The target is a bacterial BrnT family toxin: MCVGQVVFEWNNEKNAKNKKKHGVDFEEAITIFFNMPLRVVFDPDHSEKEDRYIAIGISIKSRTLVVVHCESEDGKLVRIISARKATKNEAKILLGE

The starting binder is a nanobody: QVQLQESGGGLVAAGGSLRLSCAASGNNFRRYLMGWYRQAPGKERELVASIAGPVTIYYADSVKGRFTISRDNAKNTVYLAMASLKPEDTAVYYCAAADLSTRVIRISSEKAYDYWGQGTQVTVSS

Predicted complex (target, then binder):
């Protein structure tokens, strides 16, 4: 899926498992990137091979999601790794300062 | 741990374009949220745009559709391409960085930035 010059990708089997486990498909997950507020953190523990980030935002279904993703070195490819609903505390972090 | 140096400012006529650059030195450029602020005389600094990655970008409403932030991780550089410039865009523009490895940061936050450049002047004549 392309947004400007960026392509979103994922493993289809992982998407299906994520939907079954968490009730969130990756098609919904990527919608958090087009809304505000949006929070990010760099995950140094998993970034040895790829730059891994965790984003928290509001999806098109009005749910607060936590989305683990990584990007290619040139920044033109974003791969979705997992997505889930935010906990109550995580949702508060998104809305707070 | 990161040192920032802006360049590319100058005098430009209204409707014109400029591209600002911010060179970063230090380790692990990719882990920083990079931002551009501006400060007009007698006004508070305001966040104009920020970027963590290609889909984690924020623009202030006053510049949406006219300014484009981008980054080149191979060159440790962040850019602000400014088009359709207005006299109201006249300000000192500052590059800033916030460490994404230590805390979760709202990309629109004006309070998150720990590292600052010295600034570059942009003057838009009417």
């Amino acid at each position: 899926m392309c947004v400007g010059q960026v392509v979103f990708e994922w493993n289809n089997e992982k998407n299906a498992k994520n939907k079954k486990k968490h009730g969130v498909d990756f098609e919904e997950a990527i919608t958090i990137f087009f809304n505000m507020p949006l929070r990010v953190v760099f995950d140094p523990d998993h970034s040895e091979k790829e730059d891994r980030y965790i984003a928290i935002g509001i999806s098109i279904k009005s749910r607060t999601l936590v989305v683990v993703h990584c990007e290619s070195e040139d920044g033109k490819l974003v791969r979705i790794i997992s997505a889930r609903k935010a906990t109550k505390n995580e949702a508060k972090i998104l809305l707070g300062e | 741990q990161v040192q920032l140096q802006e360049s590319g400012g100058g005098l430009v006529a209204a409707g014109g374009s400029l591209r600002l650059s911010c060179a970063a030195s230090g380790n692990n450029f990719r882990r920083y949220l990079m931002g551009w602020y501006r400060q007009a005389p007698g006004k508070e600094r305001e966040l104009v745009a920020s970027i963590a990655g290609p889909v984690t970008i924020y623009y202030a409403d006053s510049v949406k559709g006219r300014f484009t932030i981008s980054r080149d991780n191979a060159k440790n550089t962040v850019y602000l391409a400014m088009a359709s410039l207005k006299p109201e865009d006249t300000a000192v523009y500052y590059c800033a960085a916030a460490d994404l490895s230590t805390r979760v940061i709202r990309i629109s936050s004006e309070k998150a930035y720990d590292y600052w450049g010295q600034g570059t002047q942009v003057t838009v004549s009417s």

The site centers on a target strand running from Leu38 to Phe42. The nanobody's CDR3 lies along it, making backbone hydrogen bonds and packing against its side chains. CDR2 reaches a hydrophobic patch around the target's Phe8, Phe33 and Val78, while CDR1 meets the target's Phe42, Asp51 and Tyr53. Residues are numbered sequentially along each chain, without an antibody numbering scheme.

Every structure and outcome here comes from computational prediction, and none has been measured in a lab. Each candidate is built on the running best, initially the starting nanobody, and compared with it.

## Candidate 1: A52M

A52M, in CDR2, ranks far worse. The binder's Ala52 only grazes the target's Val40, and with methionine there the complex has no reliable predicted pose. The long side chain may need more room than this spot offers. Ala52 stays.

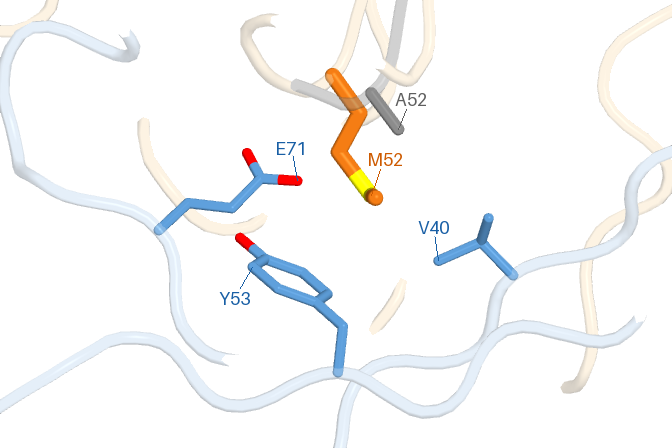
A52M near the target's Val40, Tyr53 and Glu71, with the old side chain gray, the new one orange and target residues blue. Throughout, dashed lines are the polar contacts of just the one model drawn; the text follows the consensus of the predictions, so the two can differ.

## Candidate 2: R106Y

With R106Y, in CDR3, predicted affinity decreases. The binder's Arg106 packs against the target's Pro37 and Arg39 and hydrogen bonds to the backbone of Leu94, Leu95 and Gly96, though it also puts a positive charge near Arg39. Tyrosine removes that charge but yields no trustworthy pose, perhaps because its rigid ring fits poorly. The edit is dropped.

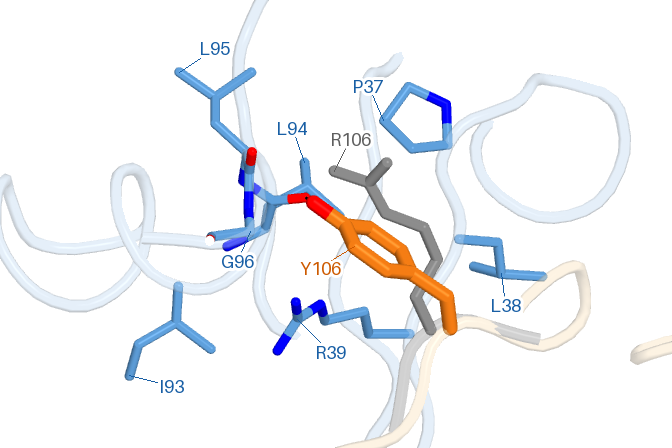
R106Y beside the target's Pro37, Arg39 and Leu94 to Gly96.

## Candidate 3: L100F and R103Y

Together, the CDR3 edits L100F and R103Y are expected to reduce affinity sharply. The binder's Leu100 rests on the target's Val40, Val41 and Phe42 and pairs its backbone with Phe42, whereas Arg103 hardly reaches the two valines. The new rings could crowd the strand, but the pose is uncertain and neither edit can be singled out. Both are discarded.

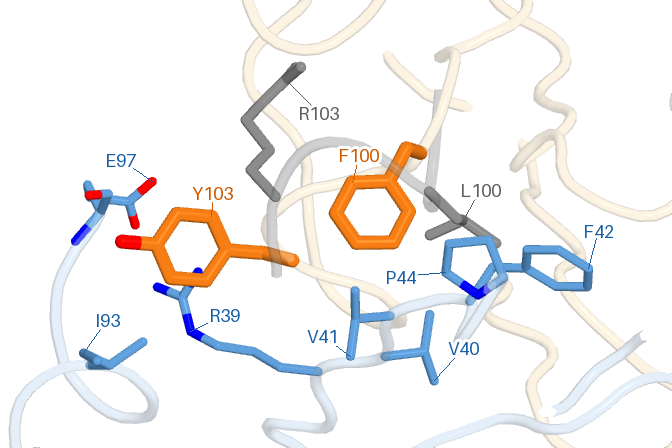
L100F and R103Y, laid onto the earlier pose, near the target's Arg39 to Phe42.

## Candidate 4: Y58R and I107V

Pairing Y58R in CDR2 with I107V in CDR3 ranks much worse. The binder's Tyr58 and Ile107 both touch the target's Met36, and Ile107 also covers Leu38 and Val40. One edit brings charge to this nonpolar surface and the other trims a side chain covering it. Either could be responsible, and no dependable pose emerges. Neither is kept.

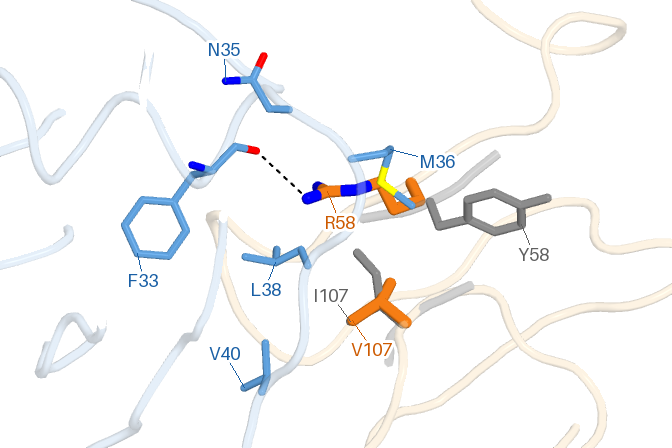
Y58R and I107V around the target's Met36, Leu38 and Val40.

## Candidate 5: R106I

R106I is expected to hurt binding. Isoleucine cannot reproduce the hydrogen bonds from the binder's Arg106 side chain to the target's backbone, and its branching close to the main chain may be awkward beside the target's Pro37 and Arg39. Without a reliable pose, this is only a guess. The running best is unchanged.

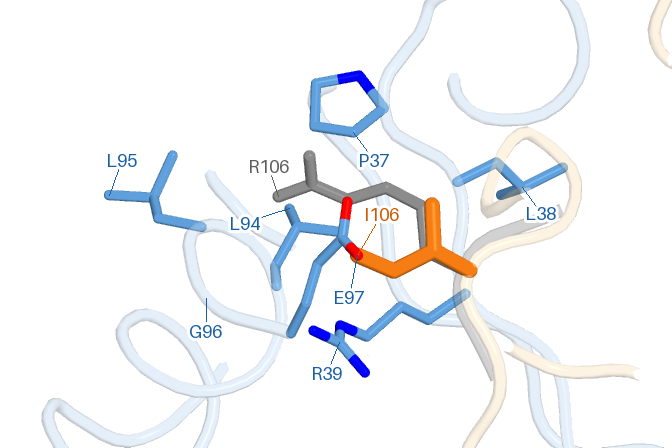
R106I near the target's Pro37, Arg39 and Leu94 to Gly96.

## Candidate 6: V55L

Predicted affinity falls steeply with V55L, in CDR2. The binder's Val55 nestles among the target's Val6, Phe8, Phe33 and Val78. Leucine is also hydrophobic, but it is longer and branches differently, and the complex no longer settles into a clear pose. This suggests a pocket that valine already fills, so Val55 remains.

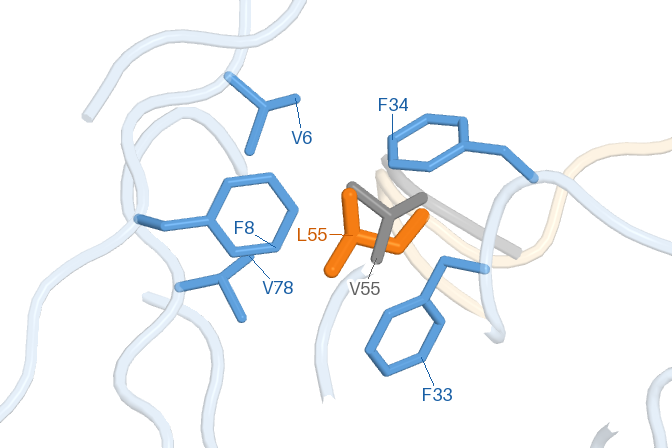
V55L among the target's Val6, Phe8, Phe33 and Val78.

## Candidate 7: G53Q

G53Q, in CDR2, ranks far below the running best. The binder's Gly53 just brushes the target's Glu71, and the glutamine version cannot be placed with confidence. Glycine takes little space and allows backbone angles that other residues resist, and the loop may depend on either property. The edit is set aside.

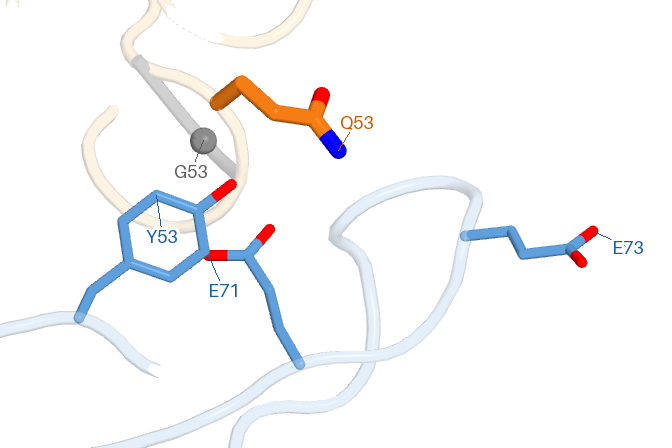
G53Q near the target's Tyr53, Glu71 and Glu73.

## Candidate 8: I107L

I107L leaves predicted affinity essentially unchanged. Like isoleucine, the binder's Leu107 pairs its backbone with the target's Leu38 and packs on Leu38 and Val40, though it loses touch with Met36. A nonpolar side chain of the same size seems to serve about equally well. With nothing gained, Ile107 is retained.

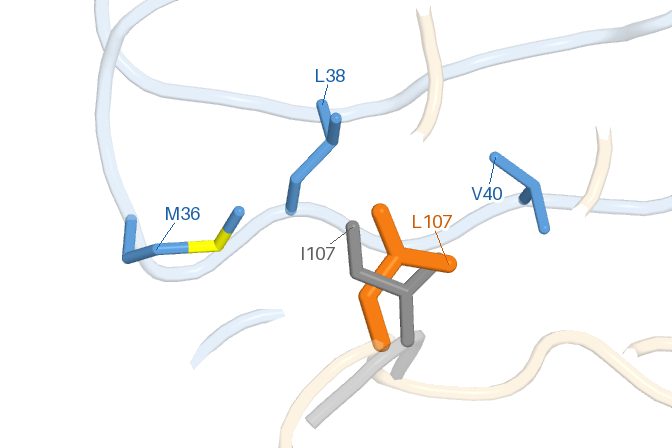
I107L against the target's Met36, Leu38 and Val40.

## Candidate 9: R30Y

The CDR1 edit R30Y ranks worse. The binder's Arg30 forms a salt bridge with the target's Asp51, and its backbone hydrogen bonds to the target's Tyr53. The tyrosine version has no reliable pose. A neutral ring cannot supply the charge pairing, which is a plausible cause, and Arg30 stays.

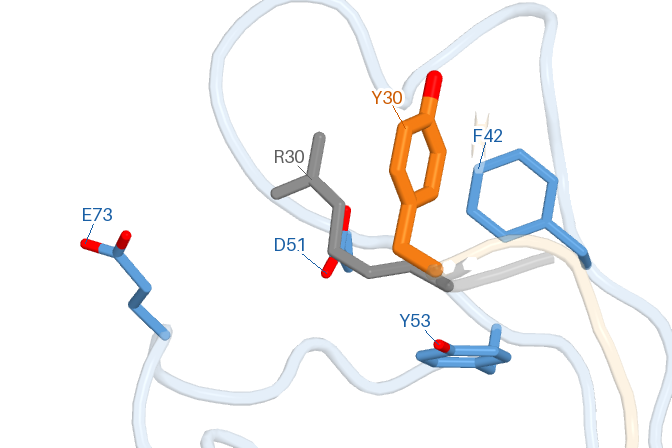
R30Y near the target's Phe42, Asp51 and Tyr53.

## Candidate 10: I105F

I105F, in CDR3, is expected to hurt binding badly. The binder's Ile105 contributes a backbone hydrogen bond with the target's Val40, which phenylalanine could in principle also make, so the contacts do not explain the loss. The pose becomes uncertain, possibly because the ring disturbs the loop's shape. The edit is not kept.

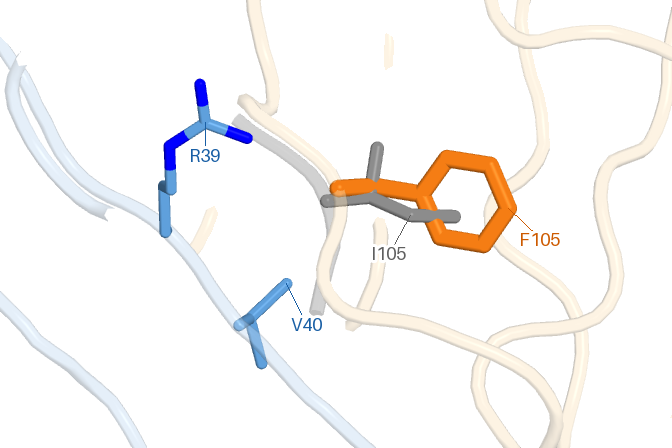
I105F beside the target's Arg39 and Val40.

## Candidate 11: I107R

I107R brings a large decrease in predicted affinity. The binder's Ile107 lies on the target's Met36, Leu38 and Val40, and arginine there gives no convincing pose. Since leucine is tolerated, the likely problem is a long, charged side chain on a hydrophobic surface. The starting nanobody remains the running best.

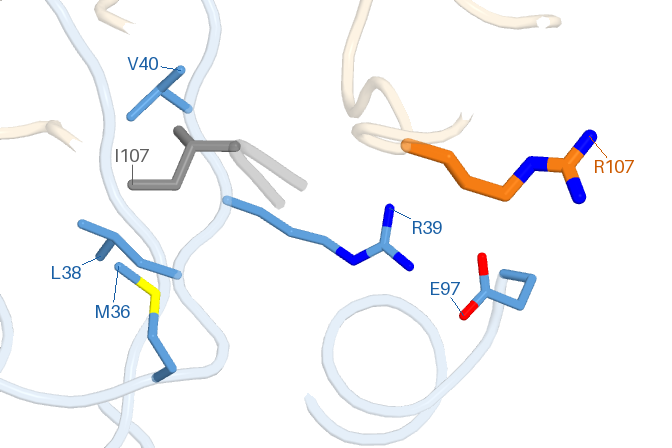
I107R, laid onto the earlier pose, near the target's Met36, Leu38 and Val40.

## Candidate 12: R106L

With R106L, predicted affinity increases. The binder's Leu106 still packs on the target's Pro37 and Arg39. It gives up the hydrogen bonds to the backbone of Leu94 through Gly96, but also sheds the like charge next to Arg39. Charge relief cannot be the whole explanation, because tyrosine and isoleucine remove the same charge and rank worse. Leucine's shape, flexible and branched farther from the backbone, probably matters too. This candidate becomes the running best.

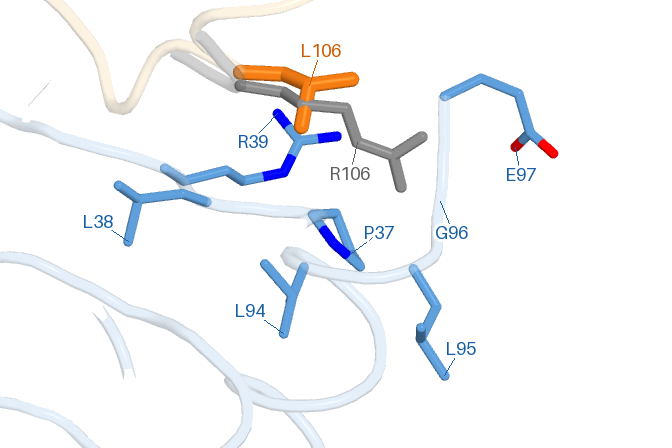
R106L beside the target's Pro37, Arg39 and Leu94 to Gly96.

## Candidate 13: R31L and L106P

Combining R31L in CDR1 with L106P in CDR3 ranks far worse. The binder's Leu31 touches the target's Phe42 just as arginine does. Pro106 keeps contact with the target's Arg39 but loses Pro37, and the binder's Leu100 slips off Val41. Proline restricts the backbone and may distort CDR3 along the strand, although a cost from R31L cannot be excluded. Both edits are dropped.

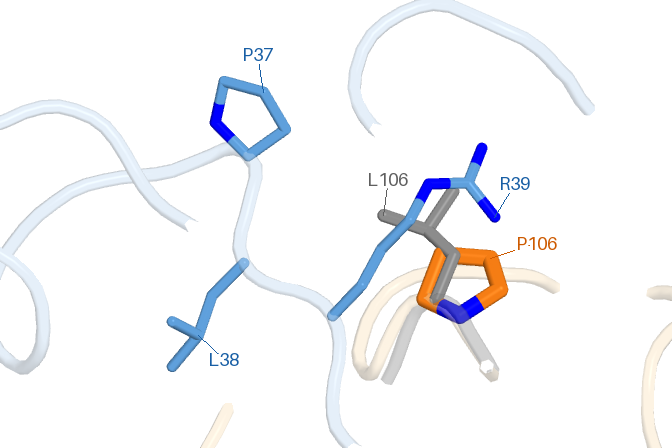
L106P near the target's Pro37, Leu38 and Arg39.

## Candidate 14: A52I

A52I is expected to reduce affinity. Where alanine makes only glancing contact, the binder's Ile52 packs on the target's Val40 and Tyr53, and the binder's Val104 also gains contact with Val40. However, the binder's Pro54, Thr56 and Leu100 lose their packing on the target's Gly75, Val40 and Val41, respectively. Taken with the methionine result, this suggests that bulk at position 52 displaces its neighbors. Alanine stays.

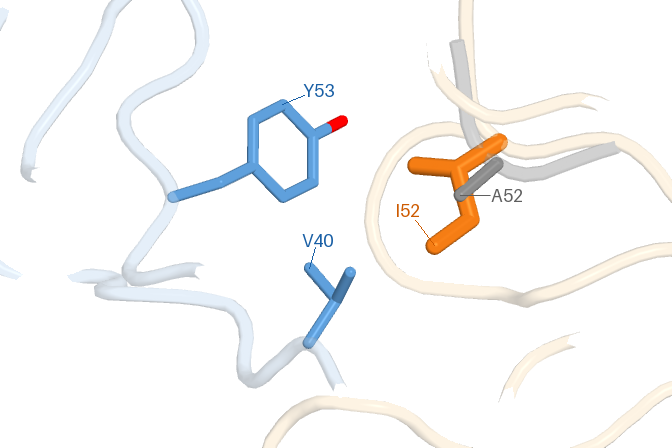
A52I against the target's Val40 and Tyr53.

## Candidate 15: V104S

V104S, in CDR3, is expected to enhance affinity greatly. The binder's Val104 simply packs on the target's Arg39 and Val41. Ser104 preserves that packing and hydrogen bonds to Arg39 through both its backbone and its hydroxyl, while the binder's Ser101 loses contact with Phe42. A small polar residue appears to suit the arginine's charged end better than a purely nonpolar one. V104S joins R106L in the running best.

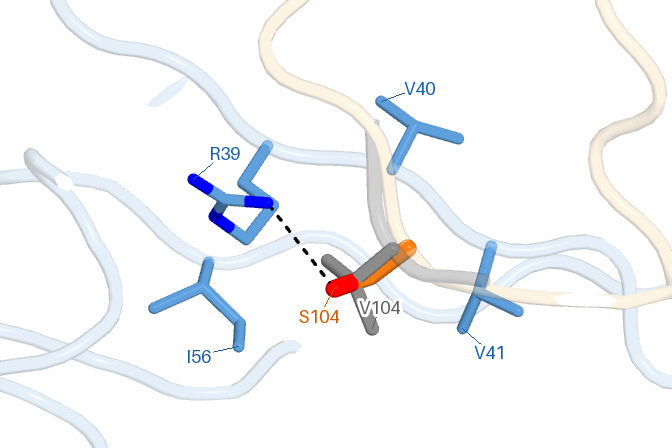
V104S beside the target's Arg39, Val40 and Val41.

## Candidate 16: L100R

Predicted affinity drops sharply with L100R. The binder's Arg100 maintains the backbone hydrogen bond with the target's Phe42, but packs on Tyr53 in place of Val40, Val41 and Phe42. The binder's Ser101 regains contact with Phe42, evidently without making up the difference. Leucine's hydrophobic cover of the strand seems to matter beyond the backbone pairing, and it is retained.

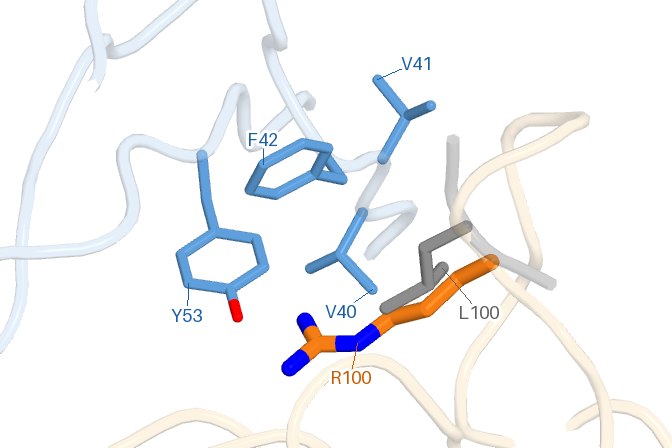
L100R near the target's Val40, Val41, Phe42 and Tyr53.

## Candidate 17: P54Y and T56A

The CDR2 pair P54Y and T56A ranks better. The binder's Pro54 packs on the target's Val6, Glu71 and Gly75. Tyr54 trades Val6 for Asp74 and adds a hydrogen bond from its backbone to Glu71, something proline, lacking an amide hydrogen, cannot donate. Ala56 gives up most of threonine's packing on the target's Phe33, Leu38 and Val40.

Elsewhere in the binder, Val55 gains a backbone hydrogen bond to Glu71, Ala52 packs on Val40 and Arg30 reaches Phe42, while Ser104 loses Val41. The loop seems to reseat itself against Glu71, but the credit cannot be divided between the edits. Both enter the running best.

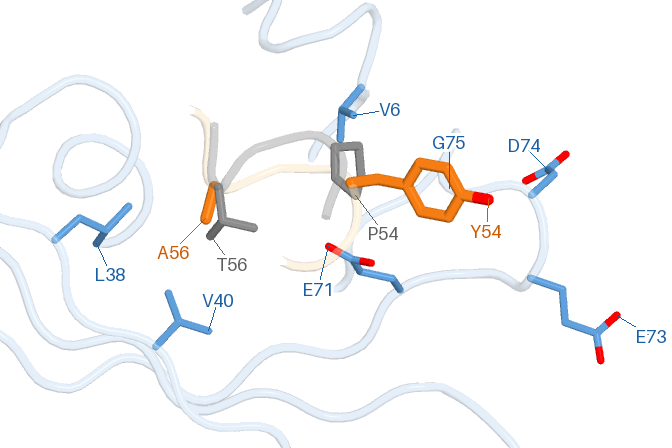
P54Y and T56A near the target's Leu38, Val40, Glu71, Asp74 and Gly75.

## Candidate 18: Y58D

Y58D is expected to hurt binding. The binder's Asp58 still touches the target's Met36, as tyrosine does, so no lost contact accounts for the result. A short, charged side chain is presumably a poorer partner for methionine than a broad aromatic ring. Tyr58 stays.

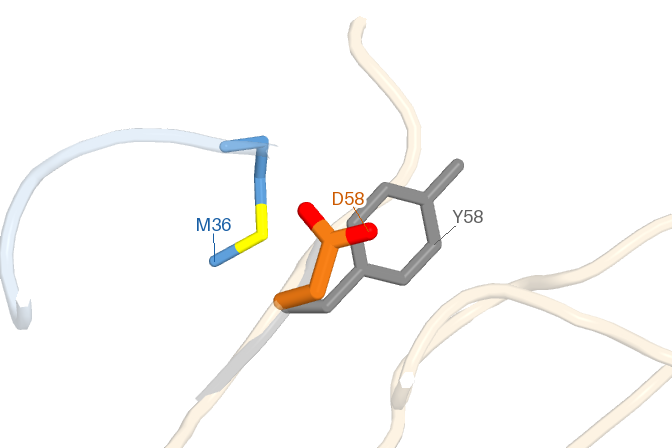
Y58D beside the target's Met36.

## The resulting design

Candidate 17 is the best overall, carrying P54Y, T56A, V104S and R106L. It ranks far better than the starting nanobody, and its interface is predicted with confidence.

Its sequence is: QVQLQESGGGLVAAGGSLRLSCAASGNNFRRYLMGWYRQAPGKERELVASIAGYVAIYYADSVKGRFTISRDNAKNTVYLAMASLKPEDTAVYYCAAADLSTRSILISSEKAYDYWGQGTQVTVSS

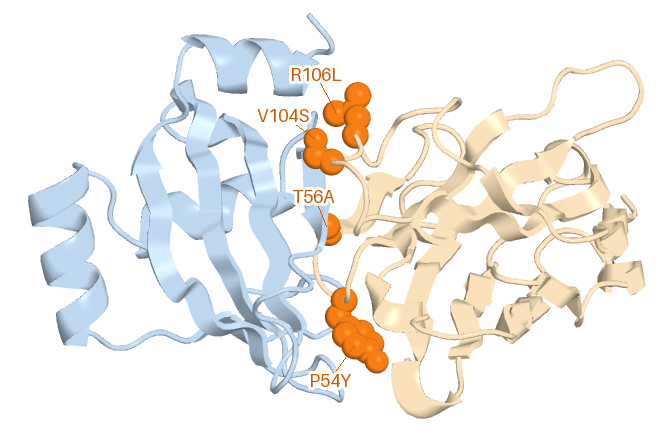
The whole final complex, with the target pale blue, the binder pale orange and side chains that differ from the start as orange spheres.

## What this target wants

The predictions favor a CDR3 that pairs its backbone with the target's Leu38, Val40 and Phe42 through binder positions 107, 105 and 100. Medium-sized aliphatic side chains suit these positions: leucine at 100, isoleucine at 105, and isoleucine or leucine at 107. Around the target's Arg39, the preference is for a small hydrogen-bonding residue at 104 and leucine at 106, where tyrosine and isoleucine rank below even the original arginine.

In CDR2, the predictions favor small residues at 52 and 53, valine at 55 in the pocket by the target's Phe8, Phe33 and Val78, and tyrosine at 58 against Met36. Tyr54 and Ala56 are favored as a pair, with the loop's backbone hydrogen bonding to the target's Glu71. In CDR1, Arg30 is worth keeping for its salt bridge with the target's Asp51.

The changes to avoid, on these predictions, are extra bulk at binder positions 52, 53, 55 and 105, charge on the hydrophobic contacts at 58, 100 and 107, and possibly proline within the strand-pairing stretch of CDR3.